The target is a DNA methylase from Enterobacteriaceae.

Target sequence: MSIEHILIGKHHGGSDDWRTPYRLFRNLHREFGFSMDGAATKHDALLPRFTDDIHNQSWVGEKVFCNPPYSDIPSFLLKASESDLAVFLIPYRPHTTYWLKHIFTNPLCHEIRILHRAVKYLPPAGHNGLTTRSPFAAAVVVFKKESRRHEITQMVCCADTLLPLTIINRGGLRGRPTIYPPETLDSFIKLYRQGKPIKCIADALRMPLSTSYRIAQRLG

Starting binder sequence: SDLAKELEKKVKKLIKLAEKVADSKAFKNPVKKLEKALKNMNDSDESKFSVMREARDAAHIALKNPSKKASKKDKKELEKVNEEIYKMMDKLVN

The predicted pose of the binder on its target:
């Protein structure tokens, strides 16, 4: 049984049973300003506009967030071309046909953000006893309406903050993004959770105060 | 905070309604998870969101697994409280 089949209980019947963690969604939403949840039911939707049936809902003109059922990821990836913006939270499976076909060779795919550490998904309503930590690496994949003019931007991001830890391929990035060394970010998070004042953390880690405040906003 | 106090009030109302609506076996674990989330609620947005989601889960389960004794009035009132919590959750996500 594949890792995806272990999580298929989440995706059986076409509903999104395993759910995106709050902080991950909030940080993505603050960045992208989503208009629609592309894979949700009324009780678990993250946005007022949502669909539980992509075949009967247009994505035209929408900025879509999508944590799709993992048994049917290709159907949702095909839908991305309709939208102004589509941001997917899916397994990082670069060796699969669906990654090659719908992501790597798709000119509308602009960014791949590999999440460092396992995402702690929320269990479906009423489920008993299943672990919430995924057994697979996750990625945030960004599609835009326009074809990219450069290679796909690829980076590794902190799963807790979505801050970039390293750049694998710059692609079409403008300027030089701030990179947060993993050790420094881990130390920041530890001190922040201990309740240390942000100014004290910044001094201890020799970080600019503005950078420290930015990290704290992602954790709060 | 004002949101946390309002949320606590609505969640306590939701629990009472859900106990009247739900088959008791189906509701045991959802209410326990909700009460734990409420006990652990603090000023952080994440803790408030956790309470809101557990409350909506509890209401969803109660409405999907009603007791034979559940009245239409109680079901409608539970749906109303569930919708009010959704509106609070939508505000928080903004």
């Amino acid at each position: 049984m594949s890792i995806e089949h272990i999580l298929i209980g989440k995706h059986h019947g076409g509903s999104d049973d395993w759910r995106t963690p709050y902080r991950l969604f909030r940080n993505l939403h603050r960045e992208f300003g989503f208009s629609m949840d592309g894979a949700a039911t009324k009780h678990d939707a993250l946005l007022p506009r949502f669909t539980d049936d992509i075949h009967n809902q247009s994505w035209v003109g929408e900025k879509v967030f999508c944590n799709p059922p993992y048994s049917d990821i290709p159907s949702f990836l095909l839908k991305a071309s309709e939208s102004d913006l589509a941001v997917f939270l899916i397994p990082y499976r670069p060796h699969t046909t669906y990654w090659l076909k719908h992501i790597f060779t798709n000119p509308l795919c602009h960014e791949i953000r590999i999440l460092h550490r396992a995402v702690k998904y929320l269990p479906p309503a009423g489920h008993n006893g299943l672990t919430t930590r995924s057994p697979f690496a996750a990625a945030v994949v960004v599609f835009k309406k326009e074809s990219r003019r450069h290679e796909i931007t690829q980076m590794v991001c902190c799963a807790d903050t979505l801050l970039p830890l390293t750049i694998i391929n710059r692609g079409g990035l403008r300027g030089r993004p701030t990179i947060y060394p993993p050790e420094t970010l881990d130390s920041f998070i530890k001190l922040y959770r201990q309740g240390k004042p942000i100014k004290c953390i910044a001094d201890a880690l020799r970080m600019p105060l503005s950078t420290s405040y930015r990290i704290a906003q992602r954790l709060g | 905070s004002d949101l946390a106090k309002e949320l606590e009030k609505k969640v306590k109302k939701l629990i009472k309604l859900a106990e009247k609506v739900a088959d008791s076996k189906a509701f045991k674990n959802p209410v326990k998870k909700l009460e734990k989330a409420l006990k652990n609620m603090n000023d952080s947005d994440e803790s408030k969101f956790s309470v809101m989601r557990e409350a909506r889960d509890a209401a969803h389960i109660a409405l999907k697994n009603p007791s034979k004794k559940a009245s239409k009035k109680d079901k409608k009132e539970l749906e109303k409280v569930n919708e009010e919590i959704y509106k609070m959750m939508d505000k928080l996500v903004n």

The structures and binding effects described here all come from computational prediction, not from measurement.

## Step 1: Arg53Lys

With Arg53Lys in place, the target is predicted to be engaged far worse than by the starting design. Arg53, in binder helix 3, lies against target Arg19 and Leu122, despite sharing a positive charge with Arg19. The lysine variant cannot be placed reliably on the target, so its contacts are unknown. Since lysine keeps the charge, arginine's reach or flat guanidinium group is probably what matters. Arg53 stays.

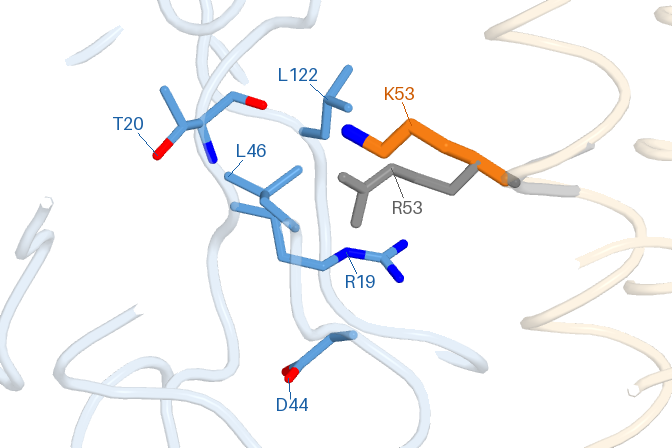
Arg53Lys laid onto the starting pose, with the old side chain in gray, the new one in orange and target residues, including Arg19 and Leu122, in blue. In every panel, a dashed line is a polar contact in that particular model; the description keeps to bonds found in a majority of the models.

## Step 2: Asp90Tyr

The Asp90Tyr variant is predicted to bind the target far more strongly than the starting design. At this helix 4 position both side chains rest on target Pro48, and elsewhere binder Asp57 gains a hydrogen bond to target His43. An aromatic ring is likely a better partner for the nonpolar proline ring than a carboxylate, which is costly to shield from water. Tyr90 is carried forward.

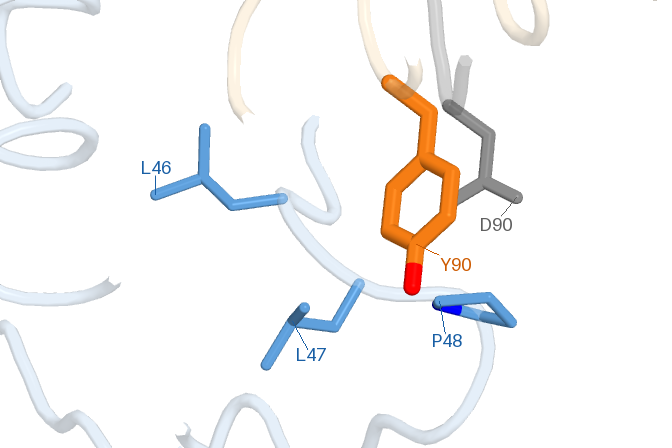
Asp90Tyr beside target Leu46, Leu47 and Pro48.

## Step 3: Phe49Glu

Applied to the best design so far, Phe49Glu disfavors predicted binding. Phe49, in binder helix 3, sits against target Tyr22 and Arg26. Glutamate keeps the Tyr22 contact and forms a salt bridge with target Arg23, but no longer meets Arg26. The new charge pair apparently does not make up for that loss, and the substitution is dropped.

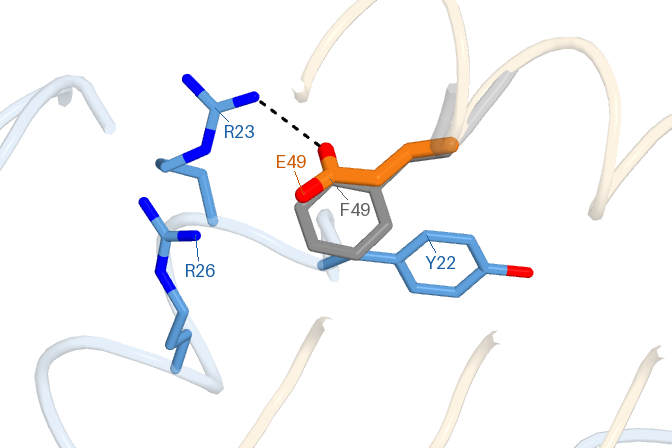
Phe49Glu with target Tyr22, Arg23 and Arg26.

## Step 4: Ile61Phe

With Ile61Phe in place, modelled engagement of the target is worse than for the best design so far. Ile61, in binder helix 3, touches Ala125 in a target loop, whereas phenylalanine finds no lasting contact. The larger, rigid ring may be unable to settle against this small loop residue. Ile61 is kept.

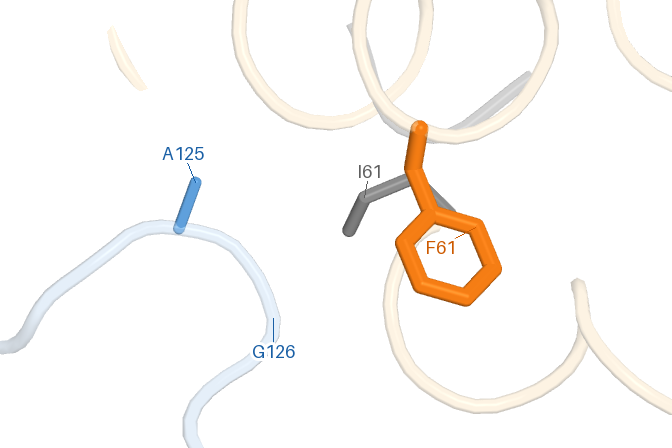
Ile61Phe near target Ala125 and Gly126.

## Step 5: Val93Leu

The Val93Leu variant is expected to bind more strongly than the best design so far. Valine at this helix 4 position reaches only target Phe25, while leucine also reaches target Tyr22. Nearby, binder Tyr90 gains contact with target Leu47, and the backbones of binder Leu92 and Asn94 form hydrogen bonds to target Arg26 and Arg30, respectively. The longer aliphatic side chain seems to fill the space by the aromatic rings better, helping to seat the binder's C-terminal end. Leu93 is carried forward.

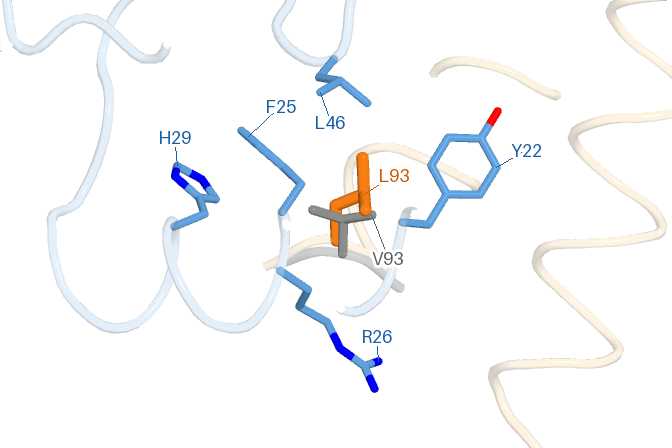
Val93Leu among target Tyr22, Phe25, Arg26, His29 and Leu46.

## Step 6: Asn94Gln

Applied to the best design so far, Asn94Gln is roughly neutral for predicted binding. Asn94, the binder's C-terminal residue, hydrogen-bonds to target His29 and, through its backbone, to target Arg30. Glutamine keeps the backbone bond and loses the one to His29, while binder Tyr86 gains a hydrogen bond to the backbone of target His43. Either these changes offset each other or the His29 bond contributes little. Asn94 remains.

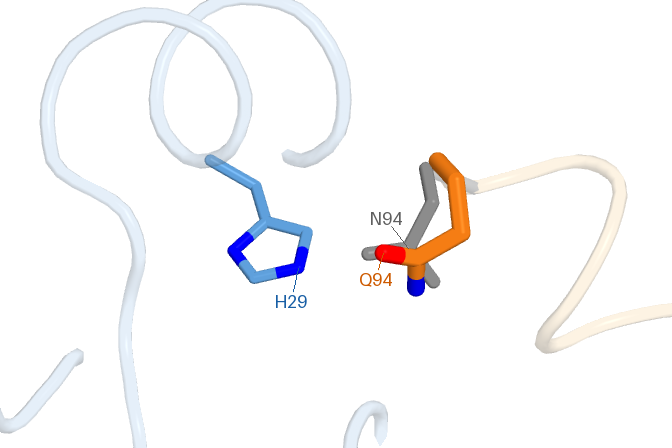
Asn94Gln next to target His29.

## Step 7: His60Tyr

With His60Tyr in place, the target is predicted to be engaged about as well as by the best design so far. His60, in binder helix 3, leans on target His43. Tyrosine does the same and also touches target Ala125. Either ring seems adequate here, and the added contact brings no clear benefit, so His60 is retained.

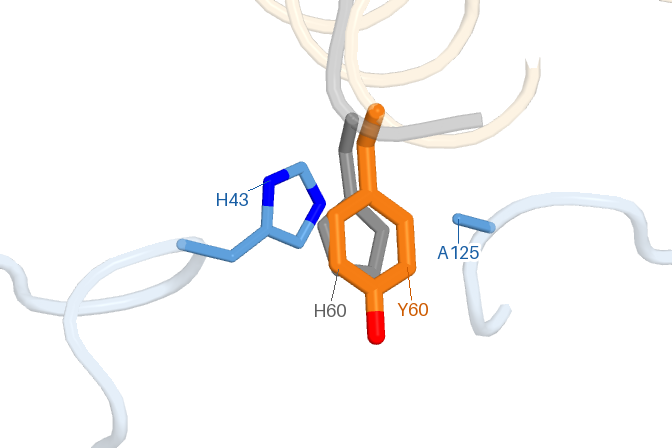
His60Tyr with target His43 and Ala125.

## Step 8: Arg53Lys/Asp57Asn

The Arg53Lys/Asp57Asn variant is computed to bind far less strongly than the best design so far. Before these helix 3 substitutions, binder Arg53 lies against target Tyr22 and Leu122. Binder Asp57 forms a salt bridge with target Arg19, hydrogen-bonds to target His43 and touches target Ala125. The variant yields no dependable bound arrangement. Asparagine lacks the charge for a salt bridge, but Arg53Lys alone produces a large loss in step 1, so the cost of Asp57Asn is unknown. Neither substitution is kept.

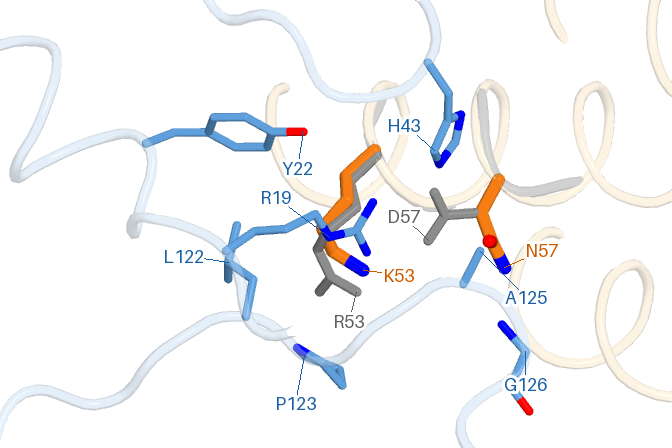
Arg53Lys/Asp57Asn laid onto the earlier design's pose, with target residues including Arg19, Tyr22, His43, Leu122 and Ala125.

## Step 9: Asp45Trp

Introduced into the best design so far, Asp45Trp weakens predicted binding. Asp45, in binder helix 3, contacts target Arg26 and Gly220 and forms a salt bridge with that arginine. Tryptophan touches both and extends to target Tyr22 and Arg23, but the salt bridge disappears, as does the contact between binder Phe49 and target Arg26. Wider coverage appears to be worth less than these interactions with Arg26. Asp45 stays.

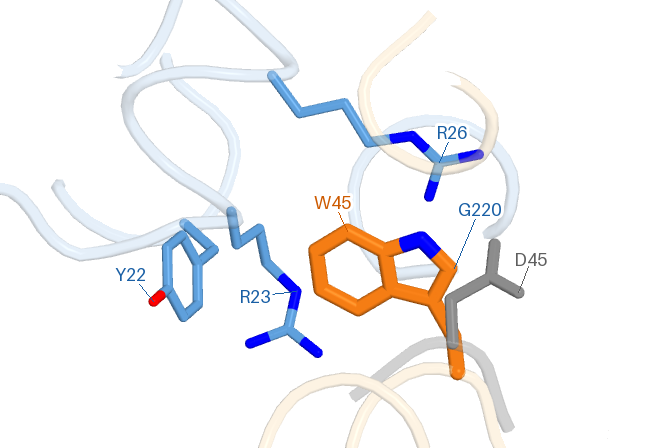
Asp45Trp with target Tyr22, Arg23, Arg26 and Gly220.

## Step 10: Glu83Trp

With Glu83Trp in place, modelled engagement is about equal to that of the best design so far. Glu83, in binder helix 4, only grazes target Lys42, and tryptophan makes no consistent contact with the target. The position is probably too peripheral for even this large chemical change to matter. The substitution is not adopted.

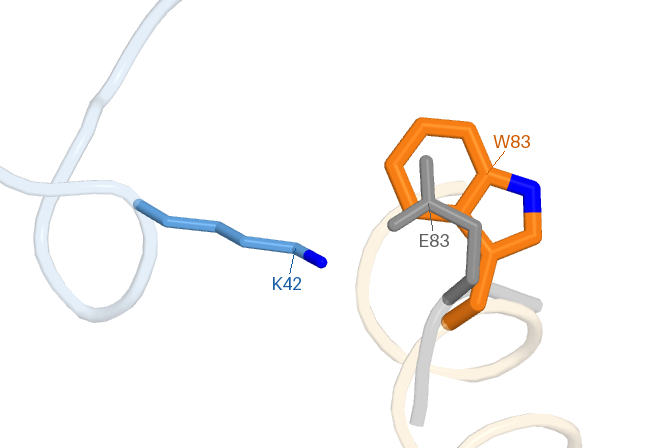
Glu83Trp and target Lys42.

## Step 11: Phe49Val

The Phe49Val variant is predicted to bind far less strongly than the best design so far. Valine still touches target Tyr22 but gives up phenylalanine's contact with target Arg26. The losses also spread: binder Asp45 no longer lies against target Arg26 and Gly220, and binder Met89 parts from target Tyr22. As with glutamate in step 3, losing Arg26 may be central, and the loosened surroundings could explain why the short, branched valine costs more. Valine is not kept.

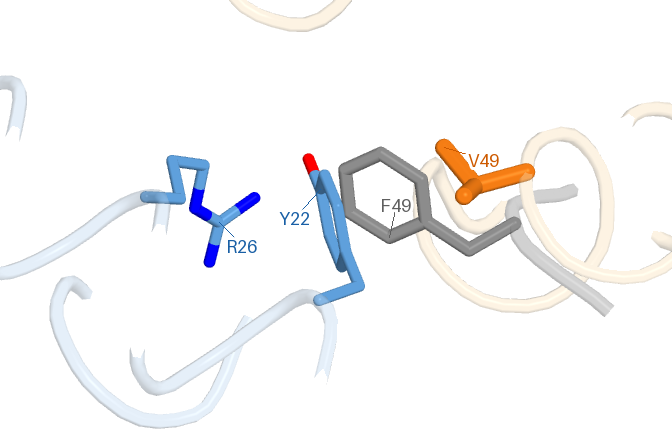
Phe49Val beside target Tyr22 and Arg26.

## Step 12: Asn29Glu

Applied to the best design so far, Asn29Glu leaves predicted binding about the same. At this position in binder helix 2, asparagine and glutamate alike only brush Asn128 in a target loop. The added charge seems to find no partner at this edge of the interface, and the binder keeps Asn29.

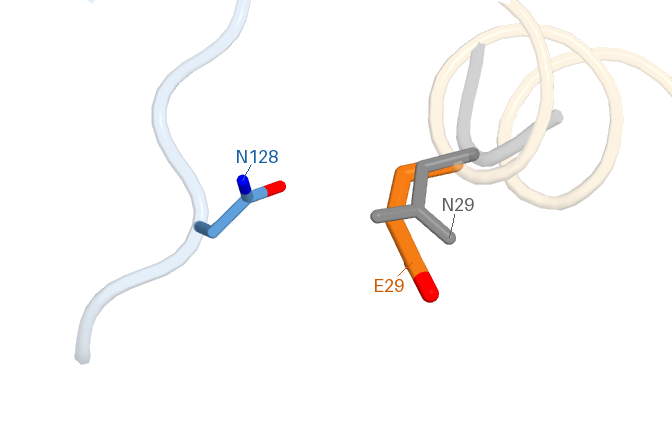
Asn29Glu near target Asn128.

## Step 13: Phe49Asp/Tyr86Lys

With Phe49Asp/Tyr86Lys in place, the target is predicted to be engaged better than by the best design so far. Binder Asp49 stays against target Tyr22 and replaces phenylalanine's contact with target Arg26 by a salt bridge. In binder helix 4, Tyr86 skims target Ala45 and Leu47, while Lys86 makes similarly faint contact with target Lys42. Elsewhere, binder Ile61 gains contact with target Gly126 and binder Leu93 with target Leu46, and the positive charge of binder Arg53 is no longer close to target Arg19.

One reading fits all the variants at position 49: phenylalanine and aspartate engage target Arg26, whereas glutamate and valine do not. Neither substitution is tested alone, however, so the gain belongs to the pair. Both are carried forward.

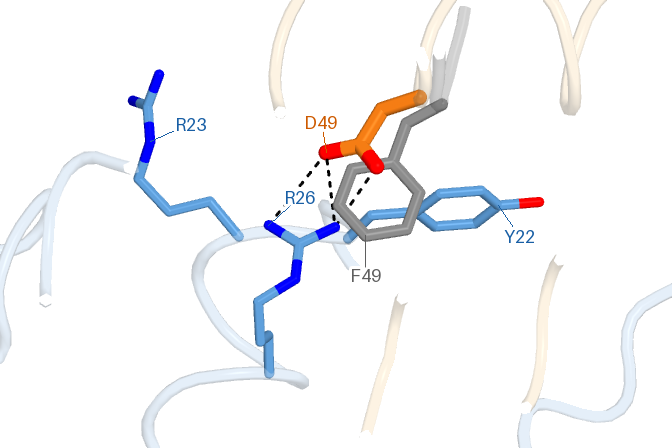
Phe49Asp with target Tyr22, Arg23 and Arg26.

## Step 14: Arg53Tyr/Asn94Glu

The Arg53Tyr/Asn94Glu variant is expected to bind far less strongly than the best design so far. Binder Tyr53 keeps arginine's contact with target Leu122 but loses target Tyr22. Instead it lies against target Arg19 and hydrogen-bonds to that residue and to the backbone of target Pro123. Binder Glu94 holds no stable contact, giving up the hydrogen bonds to target His29 and Arg30.

Nearby, binder Leu92 exchanges its backbone hydrogen bond to target Arg26 for simple packing, and binder Leu93 trades target Leu46 for His29. Binder Arg56 gains a hydrogen bond to the backbone of target Ala45. The penalty may come from removing Arg53, from unsettling the C-terminus, or from both. Neither substitution is retained.

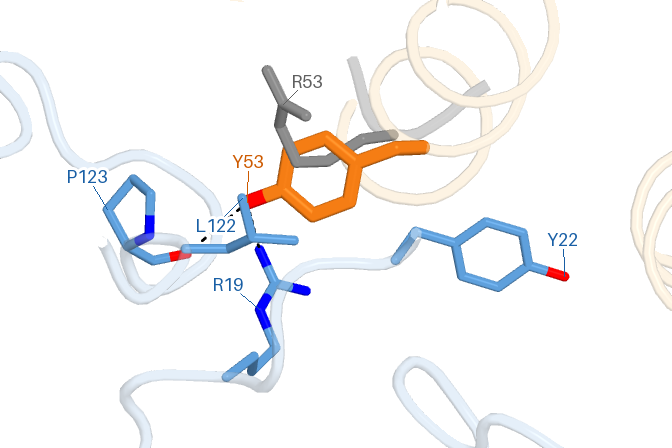
Arg53Tyr among target Arg19, Tyr22, Leu122 and Pro123.

## Step 15: Leu93Val

Applied to the best design so far, Leu93Val disfavors predicted binding. Binder Leu93 spans target Tyr22, Phe25 and Leu46, while valine reaches only Phe25. Binder Asp45 also stops resting on target Arg26, and the backbone of binder Asn94 loses its hydrogen bond to target Arg30. This reversal of step 5 supports the inference that leucine's extra reach matters, and Leu93 stays.

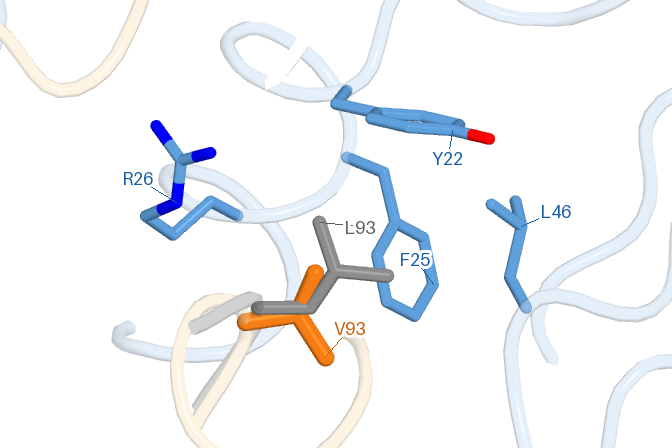
Leu93Val with target Tyr22, Phe25, Arg26 and Leu46.

## The best design and what the predictions favor

The best design overall is that of step 13. It carries Phe49Asp/Tyr86Lys/Asp90Tyr/Val93Leu, has a confidently modelled interface and is predicted to bind far better than the starting design.

Final binder sequence: SDLAKELEKKVKKLIKLAEKVADSKAFKNPVKKLEKALKNMNDSDESKDSVMREARDAAHIALKNPSKKASKKDKKELEKVNEEIKKMMYKLLN

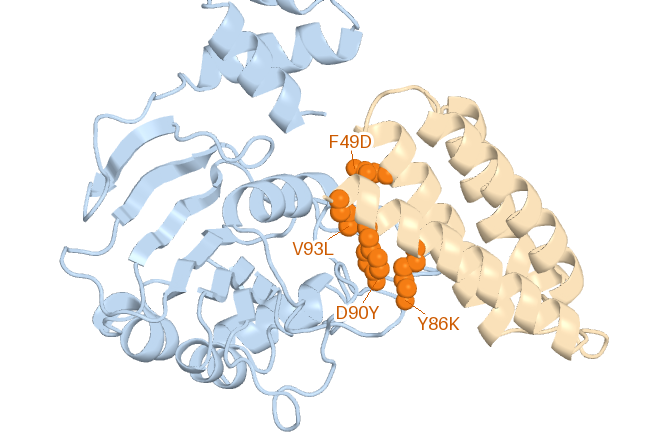
The whole final complex, with the target in pale blue, the binder in pale orange and the side chains that differ from the start as orange spheres.

Binder helices 3 and 4 carry most of the interface. On helix 4, the predictions favor side chains that cover the target's nonpolar surface: tyrosine at 90 against target Leu46, Leu47 and Pro48, and leucine at 93 against target Tyr22, Phe25 and Leu46.

On helix 3, they favor arginine at 53 against target Tyr22 and Leu122, isoleucine at 61 beside the target loop, and side chains at 45 and 49 that engage target Arg26. Aspartate serves at both, though Asp49 is supported only together with Lys86. Binder Glu46 pairs with target Arg23 and Arg193, and binder Asp57 with target Arg19. These acids suit the arginine-rich surface, but neither is tested on its own.

The substitutions tried singly at binder positions 29, 60, 83 and 94 make little predicted difference. The predictions argue against replacing Arg53, even with lysine, against valine or glutamate at 49, against shortening Leu93 to valine, and against the added bulk of tryptophan at 45 or phenylalanine at 61.